Minibinder variants against a Cytophagales protein-glutamate methylesterase

The target was protein-glutamate methylesterase from Cytophagales.

Target sequence: MIKSSKIVVMGGSWGGLQASLSVLKELPATYPIPIVLVLHRLRNFEGSLPELYDSKTLLKAVEVDEKEEALPGHVYLAPSNYHVLLEKDQTFSLDDSELENYSRPAIDVTFTSAADVYGSNTIGILLSGASRDGSAGLKYISDRGGTVVVQDPAEAELDTMPLAAIDQVPDGEIMNLEQIQAYLLSLT

Starting minibinder sequence: MTLEEYEKEFLRLDPRAKGFLESIRKVYDESIAEFGEAFAPSFLKVLRAVLNDFIDDLGKTPFPILLAEFMDYYELAVTLFKKEMERKEEERRR

Co-folded model of the target and the binder:
């Protein structure tokens, strides 16, 4: 596959797992834009998120590893206990520095690094969650000319994360899950 | 460990855990009523992970964040439990 000029970065916590599955489930296996998913993780929980996403979507689901390329047809899950960064050559790096917003992985870290690499071709999507993590990252994406999408707070399992994002980026697009899925499908 | 033993450990670490534990107990009772006692190990696995994260963070993580992490992985545990029960029923019918 050819590397994409665009990237989708998606984040959430409580309700974010189910919301992201809903958004991703109908995307074709040949989806042209790499997707990076940052969910807040229980670091001491042993479980296979990639297996779940691989079984519930048509995309190839992998937990991000050092130097892995950001390729179409994939959803890249941020692993527990590491921050995920995008590098200039569109590969990933893992960072075990201190917690950000009480989290590692933190949504803000990945969103910011993606915008540094992809500029205005960065698409940031923030879903249901219980903290303000992600709102500063969406602001950074917006400042670089990227697209900002926030799950409709009325739909979200927890609206803390969406509301913080709307406060930080008031001109961002507010979409329910069906609209987010339709939007991603429109990006061919 | 039992649910009661986890509850005692959280309160020993931080007495302000009372509200969090009331939420955990409610979800536990509802999950056992819906899925039966066979689900209890799956529930407690998630709770153990939350406790260990809380200890690793030196008790600094706010309880609303801990509850959110618990609920997200509780929903994952329910999903995995249902898949395992469907798989066992399918094998029994063959």
């Amino acid at each position: 596959m050819i590397k994409s000029s665009k990237i989708v970065v998606m984040g959430g916590s409580w309700g974010g797992l189910q919301a992201s599955l809903s958004v991703l489930k109908e995307l074709p296996a040949t989806y042209p834009i790499p997707i990076v998913l940052v969910l807040h993780r229980l670091r001491n929980f042993e479980g296979s998120l990639p297996e779940l996403y691989d079984s519930k979507t048509l995309l190839k689901a992998v937990e991000v590893d050092e130097k892995e390329e950001a390729l179409p047809g994939h959803v890249y899950l941020a692993p527990s206990n590491y921050h995920v960064l995008l590098e200039k050559d569109q590969t990933f790096s893992l960072d075990d520095s201190e917690l950000e917003n009480y989290s590692r992985p933190a949504i803000d870290v990945t969103f910011t690094s993606a915008a540094d690499v992809y500029g205005s071709n960065t698409i940031g999507i923030l879903l249901s969650g219980a903290s303000r993590d992600g709102s500063a990252g969406l602001k950074y994406i917006s400042d670089r000319g990227g697209t900002v999408v926030v799950q409709d707070p009325a739909e979200a399992e927890l609206d803390t994360m969406p509301l913080a994002a709307i406060d930080q980026v008031p001109d961002g697009e507010i979409m329910n899950l069906e609209q987010i899925q339709a939007y991603l499908l429109s990006l061919t | 460990m039992t649910l009661e033993e986890y509850e005692k450990e959280f309160l020993r670490l931080d007495p302000r855990a009372k509200g969090f534990l009331e939420s955990i107990r409610k979800v536990y009772d509802e999950s056992i009523a819906e899925f039966g006692e066979a689900f209890a190990p799956s529930f407690l696995k998630v709770l153990r992970a939350v406790l260990n994260d809380f200890i690793d963070d030196l008790g600094k993580t706010p309880f609303p964040i801990l509850l959110a992490e618990f609920m997200d992985y509780y929903e994952l545990a329910v999903t995995l439990f249902k898949k395992e029960m469907e798989r066992k029923e399918e094998e029994r019918r063959r």

Every structure and binding effect described here was predicted by computation rather than measured.

Trial 1 put lysine in place of the binder's Asp57, and predicted affinity was lower than for the starting design. The aspartate, on helix 3, had formed a salt bridge with target Arg43. The variant could not be placed reliably, but a positive charge facing arginine was a plausible cause of the loss.

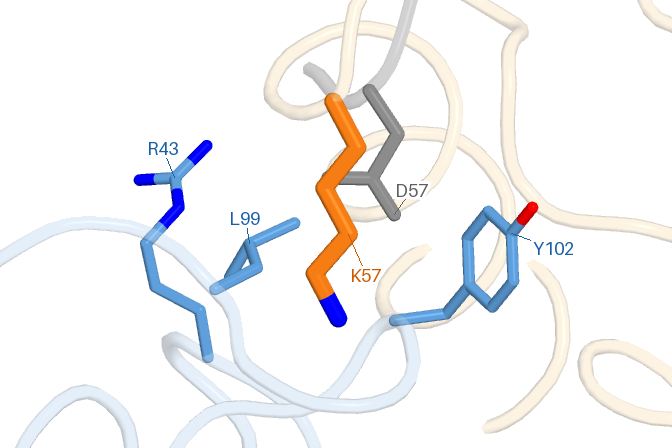
Lysine (orange) in place of binder Asp57 (gray), with target Arg43, Leu99 and Tyr102 in blue. Dashes in these pictures mark polar contacts in a single prediction; the text follows the consensus of the predictions, so the two can differ.

In trial 2, alanine in place of Val50 outperformed the starting design in silico. Valine on helix 3 had rested against target Leu42, which alanine only grazed, while binder Ile65 gained contact with target Ser131. The smaller side chain may have let the binder settle more comfortably. This became the best design so far.

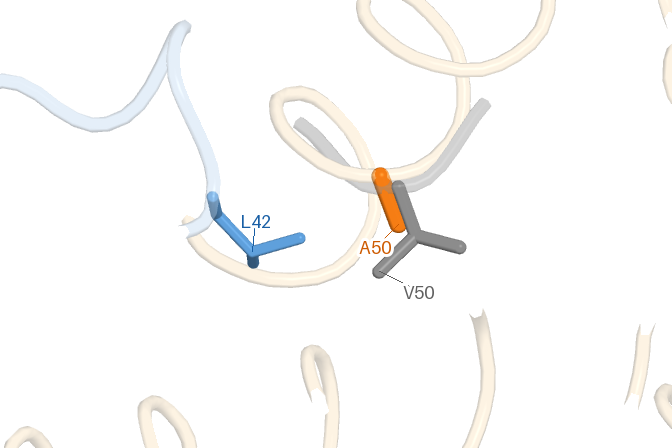
Alanine in place of binder Val50, with target Leu42.

Trial 3, tyrosine in place of Asp53, was computed to be strongly unfavorable. From helix 3, aspartate had lain against target Leu42 and Arg43, paired with the arginine's charge, and hydrogen-bonded to Asn44 and the backbone of Arg43 and Asn44. No dependable pose emerged for tyrosine, whose large, neutral ring presumably could not reproduce that network.

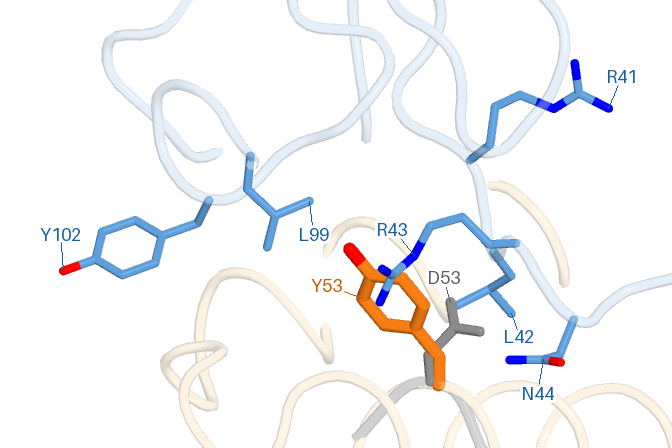
Tyrosine in place of binder Asp53, laid onto the earlier design's pose, with target Leu42, Arg43 and Asn44.

With methionine in place of Asp57, trial 4 underperformed the best design so far in silico. Its binding geometry was uncertain. Since a neutral residue had now fared poorly as well as a positive one, losing the salt bridge to target Arg43 seemed costly even without repulsion.

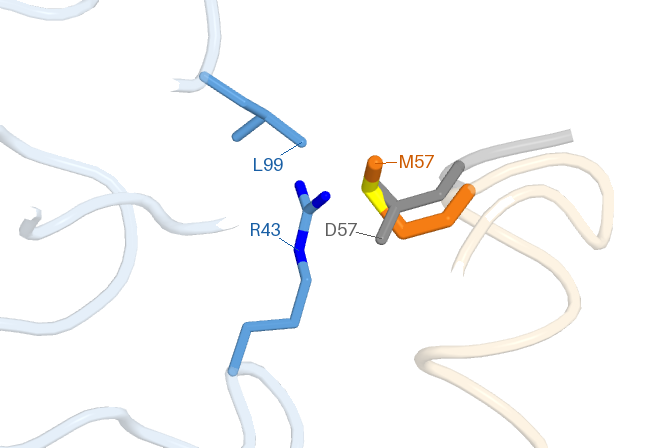
Methionine in place of binder Asp57, with target Arg43 and Leu99.

Trial 5 put arginine in place of Asp56, and predicted affinity fell. This helix 3 aspartate had hydrogen-bonded to target Asn44. The variant's contacts were unreliable, but removing that bond or adding positive charge near target Arg43 could have explained the result.

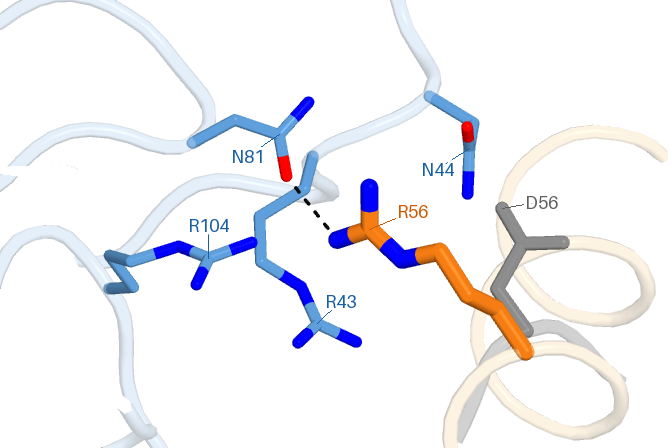
Arginine in place of binder Asp56, with target Arg43, Asn44 and Arg104.

Serine in place of Asn52, in trial 6, left predicted affinity about the same and was not kept. Both residues leaned on target Asn44 from helix 3, suggesting that either polar side chain could supply this contact.

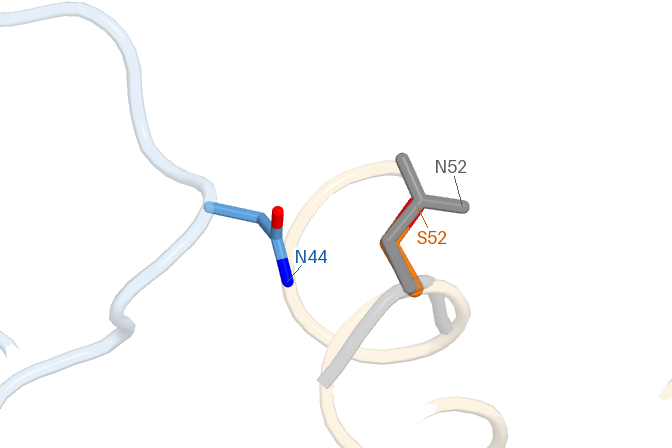
Serine in place of binder Asn52, with target Asn44.

Trial 7 tested leucine in place of Asp53, and predicted affinity was far lower. The model gave no trustworthy placement. Leucine is closer to aspartate in size than tyrosine is, so the common problem was probably the loss of the carboxylate that engaged target Arg43 and Asn44.

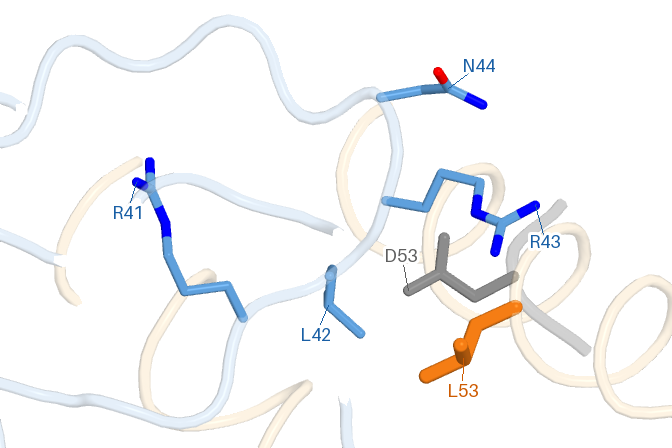
Leucine in place of binder Asp53, with target Leu42, Arg43 and Asn44.

In trial 8, tryptophan in place of Thr79 was computed to be favorable. Threonine on helix 4 had scarcely reached target Gln18, Leu52 and Lys56, whereas tryptophan lay against Glu51, Leu52 and Ser55 of a target helix. Its broad ring apparently covered surface that the short side chain had left open. The mutation was carried forward alongside Ala50.

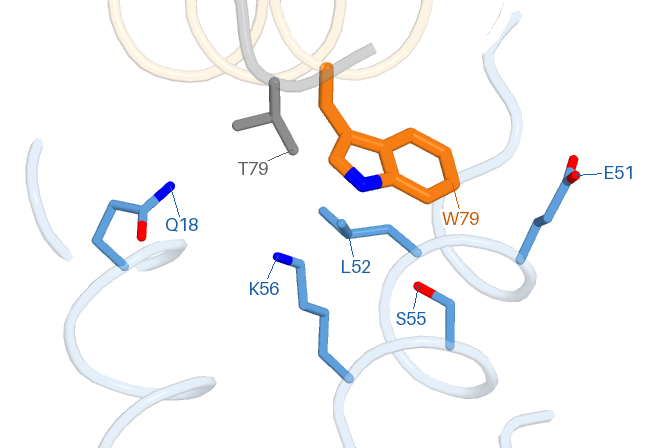
Tryptophan in place of binder Thr79, with target Gln18, Glu51, Leu52, Ser55 and Lys56.

Trial 9, leucine in place of Ala68, underperformed the best design so far by a wide margin in silico. Leucine on helix 4 kept alanine's contact with target Trp14 and added target Leu158. However, binder Ile65 lost target Tyr102 and Ser131, and binder Leu67 lost Trp14, as though the extra bulk had pushed its neighbors away.

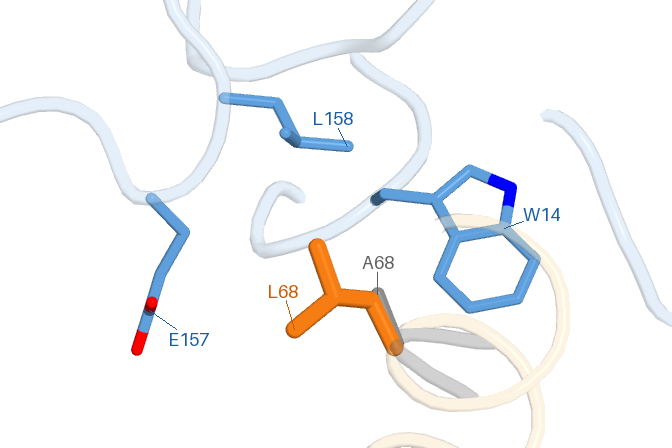
Leucine in place of binder Ala68, the old binder laid onto the new pose, with target Trp14 and Leu158.

Tyrosine in place of Leu76 was computed to be roughly neutral in trial 10. Leucine on helix 4 had touched target Phe45 and Leu52. Tyrosine kept both, reached target Gly47 and Leu49, and hydrogen-bonded to the backbone of target Ser48. The contacts did not explain the lack of gain, and leucine stayed.

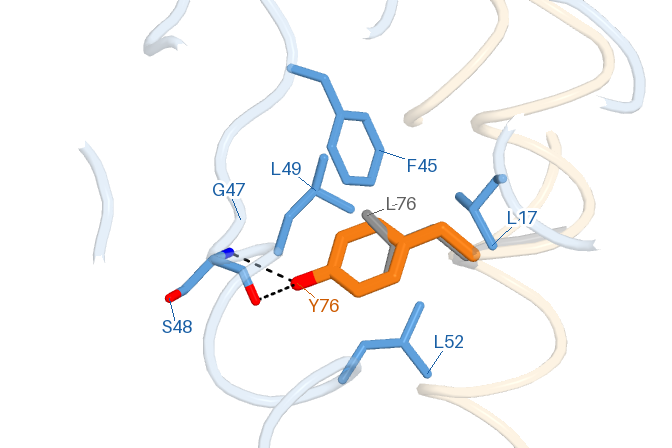
Tyrosine in place of binder Leu76, with target Phe45, Gly47, Ser48, Leu49 and Leu52.

Trial 11 put threonine in place of Asp72, and predicted affinity was higher. The helix 4 aspartate had contacted target Trp14 and Leu17 and hydrogen-bonded to the backbone of Gly15 and Leu17. Threonine still touched Leu17 but bonded to the backbone of target Ser13 and Trp14 instead. A hydroxyl may have served this site without the cost of burying a charge. Thr72 joined the best design so far.

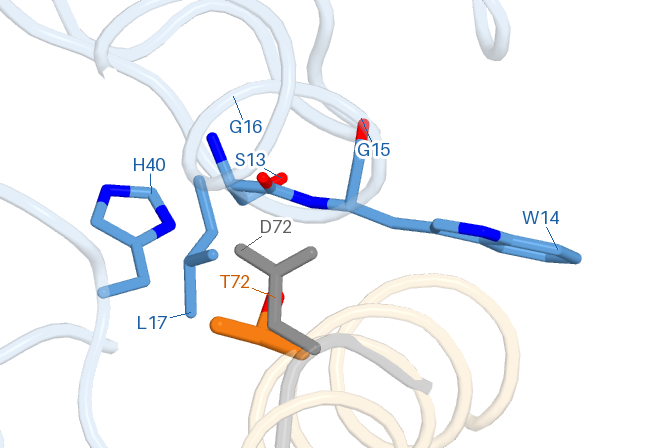
Threonine in place of binder Asp72, with target Ser13, Trp14, Gly15 and Leu17.

In trial 12, methionine in place of Ala49 was computed to be highly unfavorable. Both residues met target Leu42, Asn44 and Phe45 from helix 3. Binder Asp53 gained a backbone hydrogen bond with target Arg43, but binder Val46 and Ala50 parted from target Phe45 and Leu42, respectively, and binder Thr72 lost its bond to target Ser13. The longer side chain probably acted as a wedge.

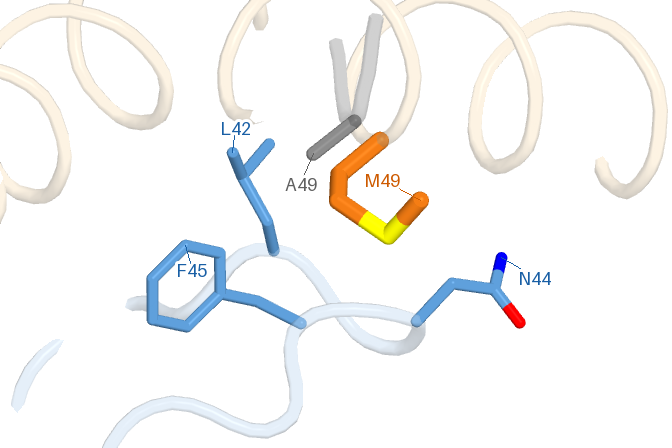
Methionine in place of binder Ala49, with target Leu42, Asn44 and Phe45.

Trial 13 repeated leucine in place of Ala68, now with Thr72 present, and predicted affinity again dropped sharply. Leucine touched target Ala130 as well as Trp14, and binder Asp53 and Glu75 gained packing with target Asn44 and Leu17, respectively. Yet binder Ile65 again left target Ser131, and Thr72 lost its bond to the Trp14 backbone, which also suggested crowding.

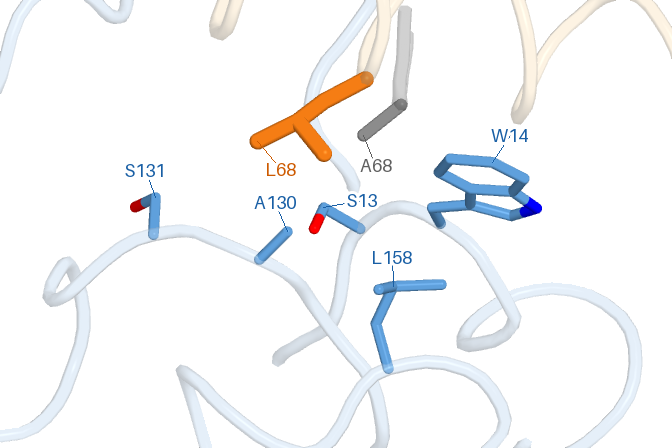
Leucine in place of binder Ala68, with target Trp14, Ala130 and Ser131.

Arginine in place of Lys83, in trial 14, performed about as well in silico as the best design so far and was not adopted. Either residue formed a salt bridge from helix 4 to target Glu51, so the shared charge seemed sufficient. Arginine also pressed against Glu51, while binder Thr72 lost its bond to target Ser13.

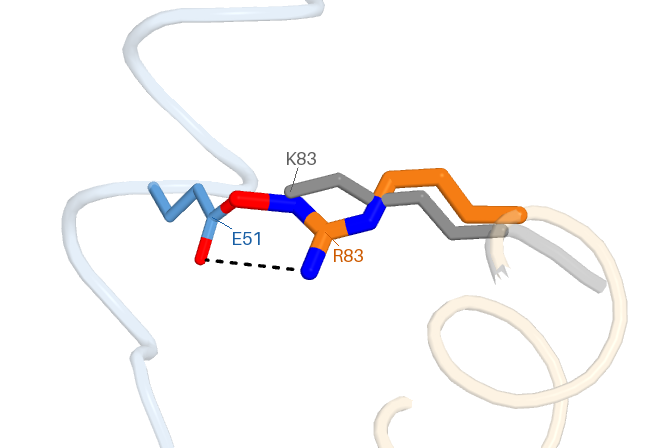
Arginine in place of binder Lys83, with target Glu51.

Trial 15 put glutamate in place of Lys45, with little change in predicted affinity. Both side chains rested on target Phe45 from helix 3, although the bond between binder Thr72 and target Ser13 disappeared. Charge appeared unimportant here, and lysine was retained.

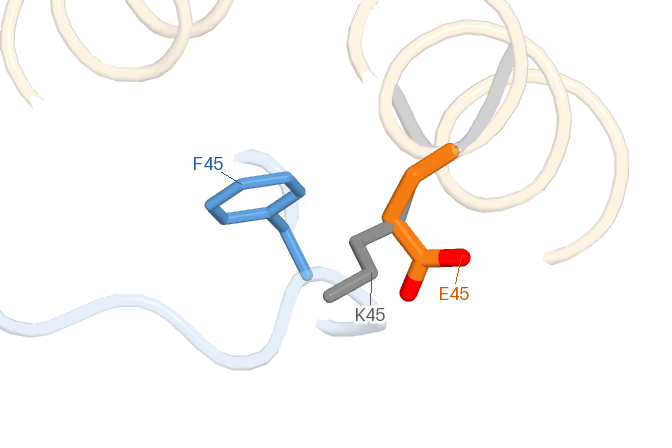
Glutamate in place of binder Lys45, with target Phe45.

In trial 16, serine in place of Tyr73 outperformed the best design so far in silico. Tyrosine on helix 4 had hydrogen-bonded to target Arg41 and lain against Arg41, Leu42 and Phe45. Serine still touched Leu42 and Phe45 and bonded to the Leu42 backbone. Elsewhere in the binder, Asp53 regained its salt bridge with target Arg43, Phe70 reached Leu42, and Thr72 bonded to the backbone of target His40. Removing the ring may have let this target loop fit more closely, and serine was kept.

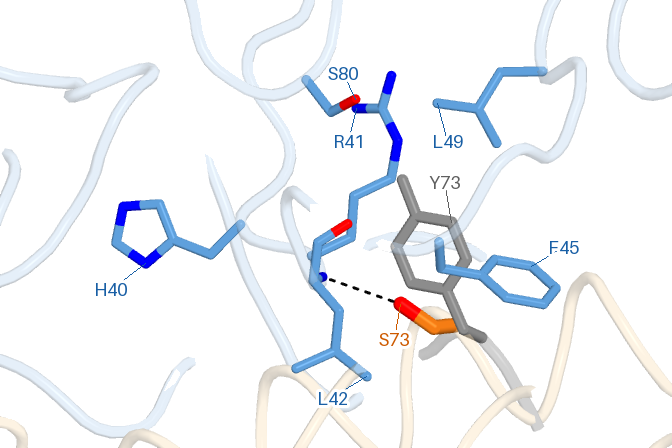
Serine in place of binder Tyr73, with target His40, Arg41, Leu42 and Phe45.

Trial 17, leucine in place of Lys45, was computed to make little difference and was not carried forward. Leucine only brushed target Phe45, suggesting that lysine's fuller contact contributed little.

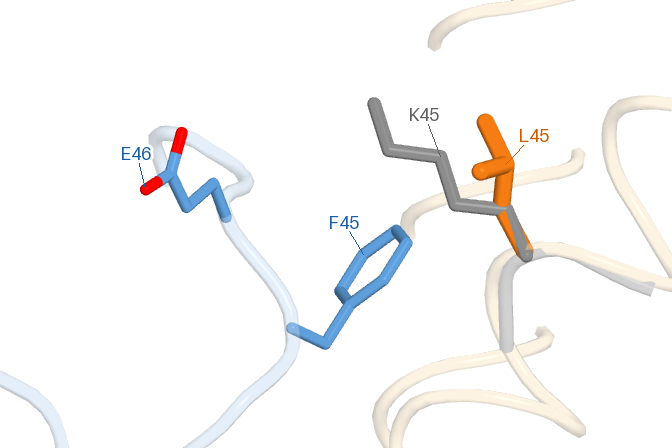
Leucine in place of binder Lys45, with target Phe45 and Glu46.

The best design overall came from trial 16, with alanine in place of Val50, threonine in place of Asp72, serine in place of Tyr73 and tryptophan in place of Thr79. Its predicted affinity was far higher than the starting design's, and its interface was modelled with confidence.

Final sequence: MTLEEYEKEFLRLDPRAKGFLESIRKVYDESIAEFGEAFAPSFLKVLRAALNDFIDDLGKTPFPILLAEFMTSYELAVWLFKKEMERKEEERRR

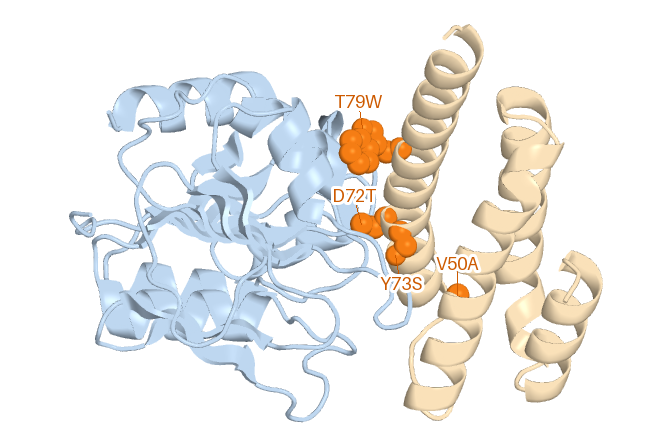
The whole final complex, with the target pale blue, the binder pale orange and side chains that differ from the start as orange spheres.

The predictions favored a binder that fitted helices 3 and 4 closely around the target loop from His40 to Phe45. On helix 3, they favored acidic residues facing target Arg43 and Asn44: Asp53 above all, supported by Asp56 and Asp57. Small side chains were preferred at binder positions 49, 50 and 73 around target Leu42, and at 68 near target Trp14. On helix 4, they also favored the neutral hydroxyl of Thr72 against the target backbone and the large ring of Trp79 against target Glu51 and Leu52.

Leucine or tyrosine served at binder position 76, as did lysine or arginine at 83, while positions 45 and 52 tolerated the mutations tried. The changes to avoid, by these predictions, were replacing Asp53, Asp56 or Asp57 and adding bulk at Ala49 or Ala68, where larger side chains came with lost contacts elsewhere in the interface.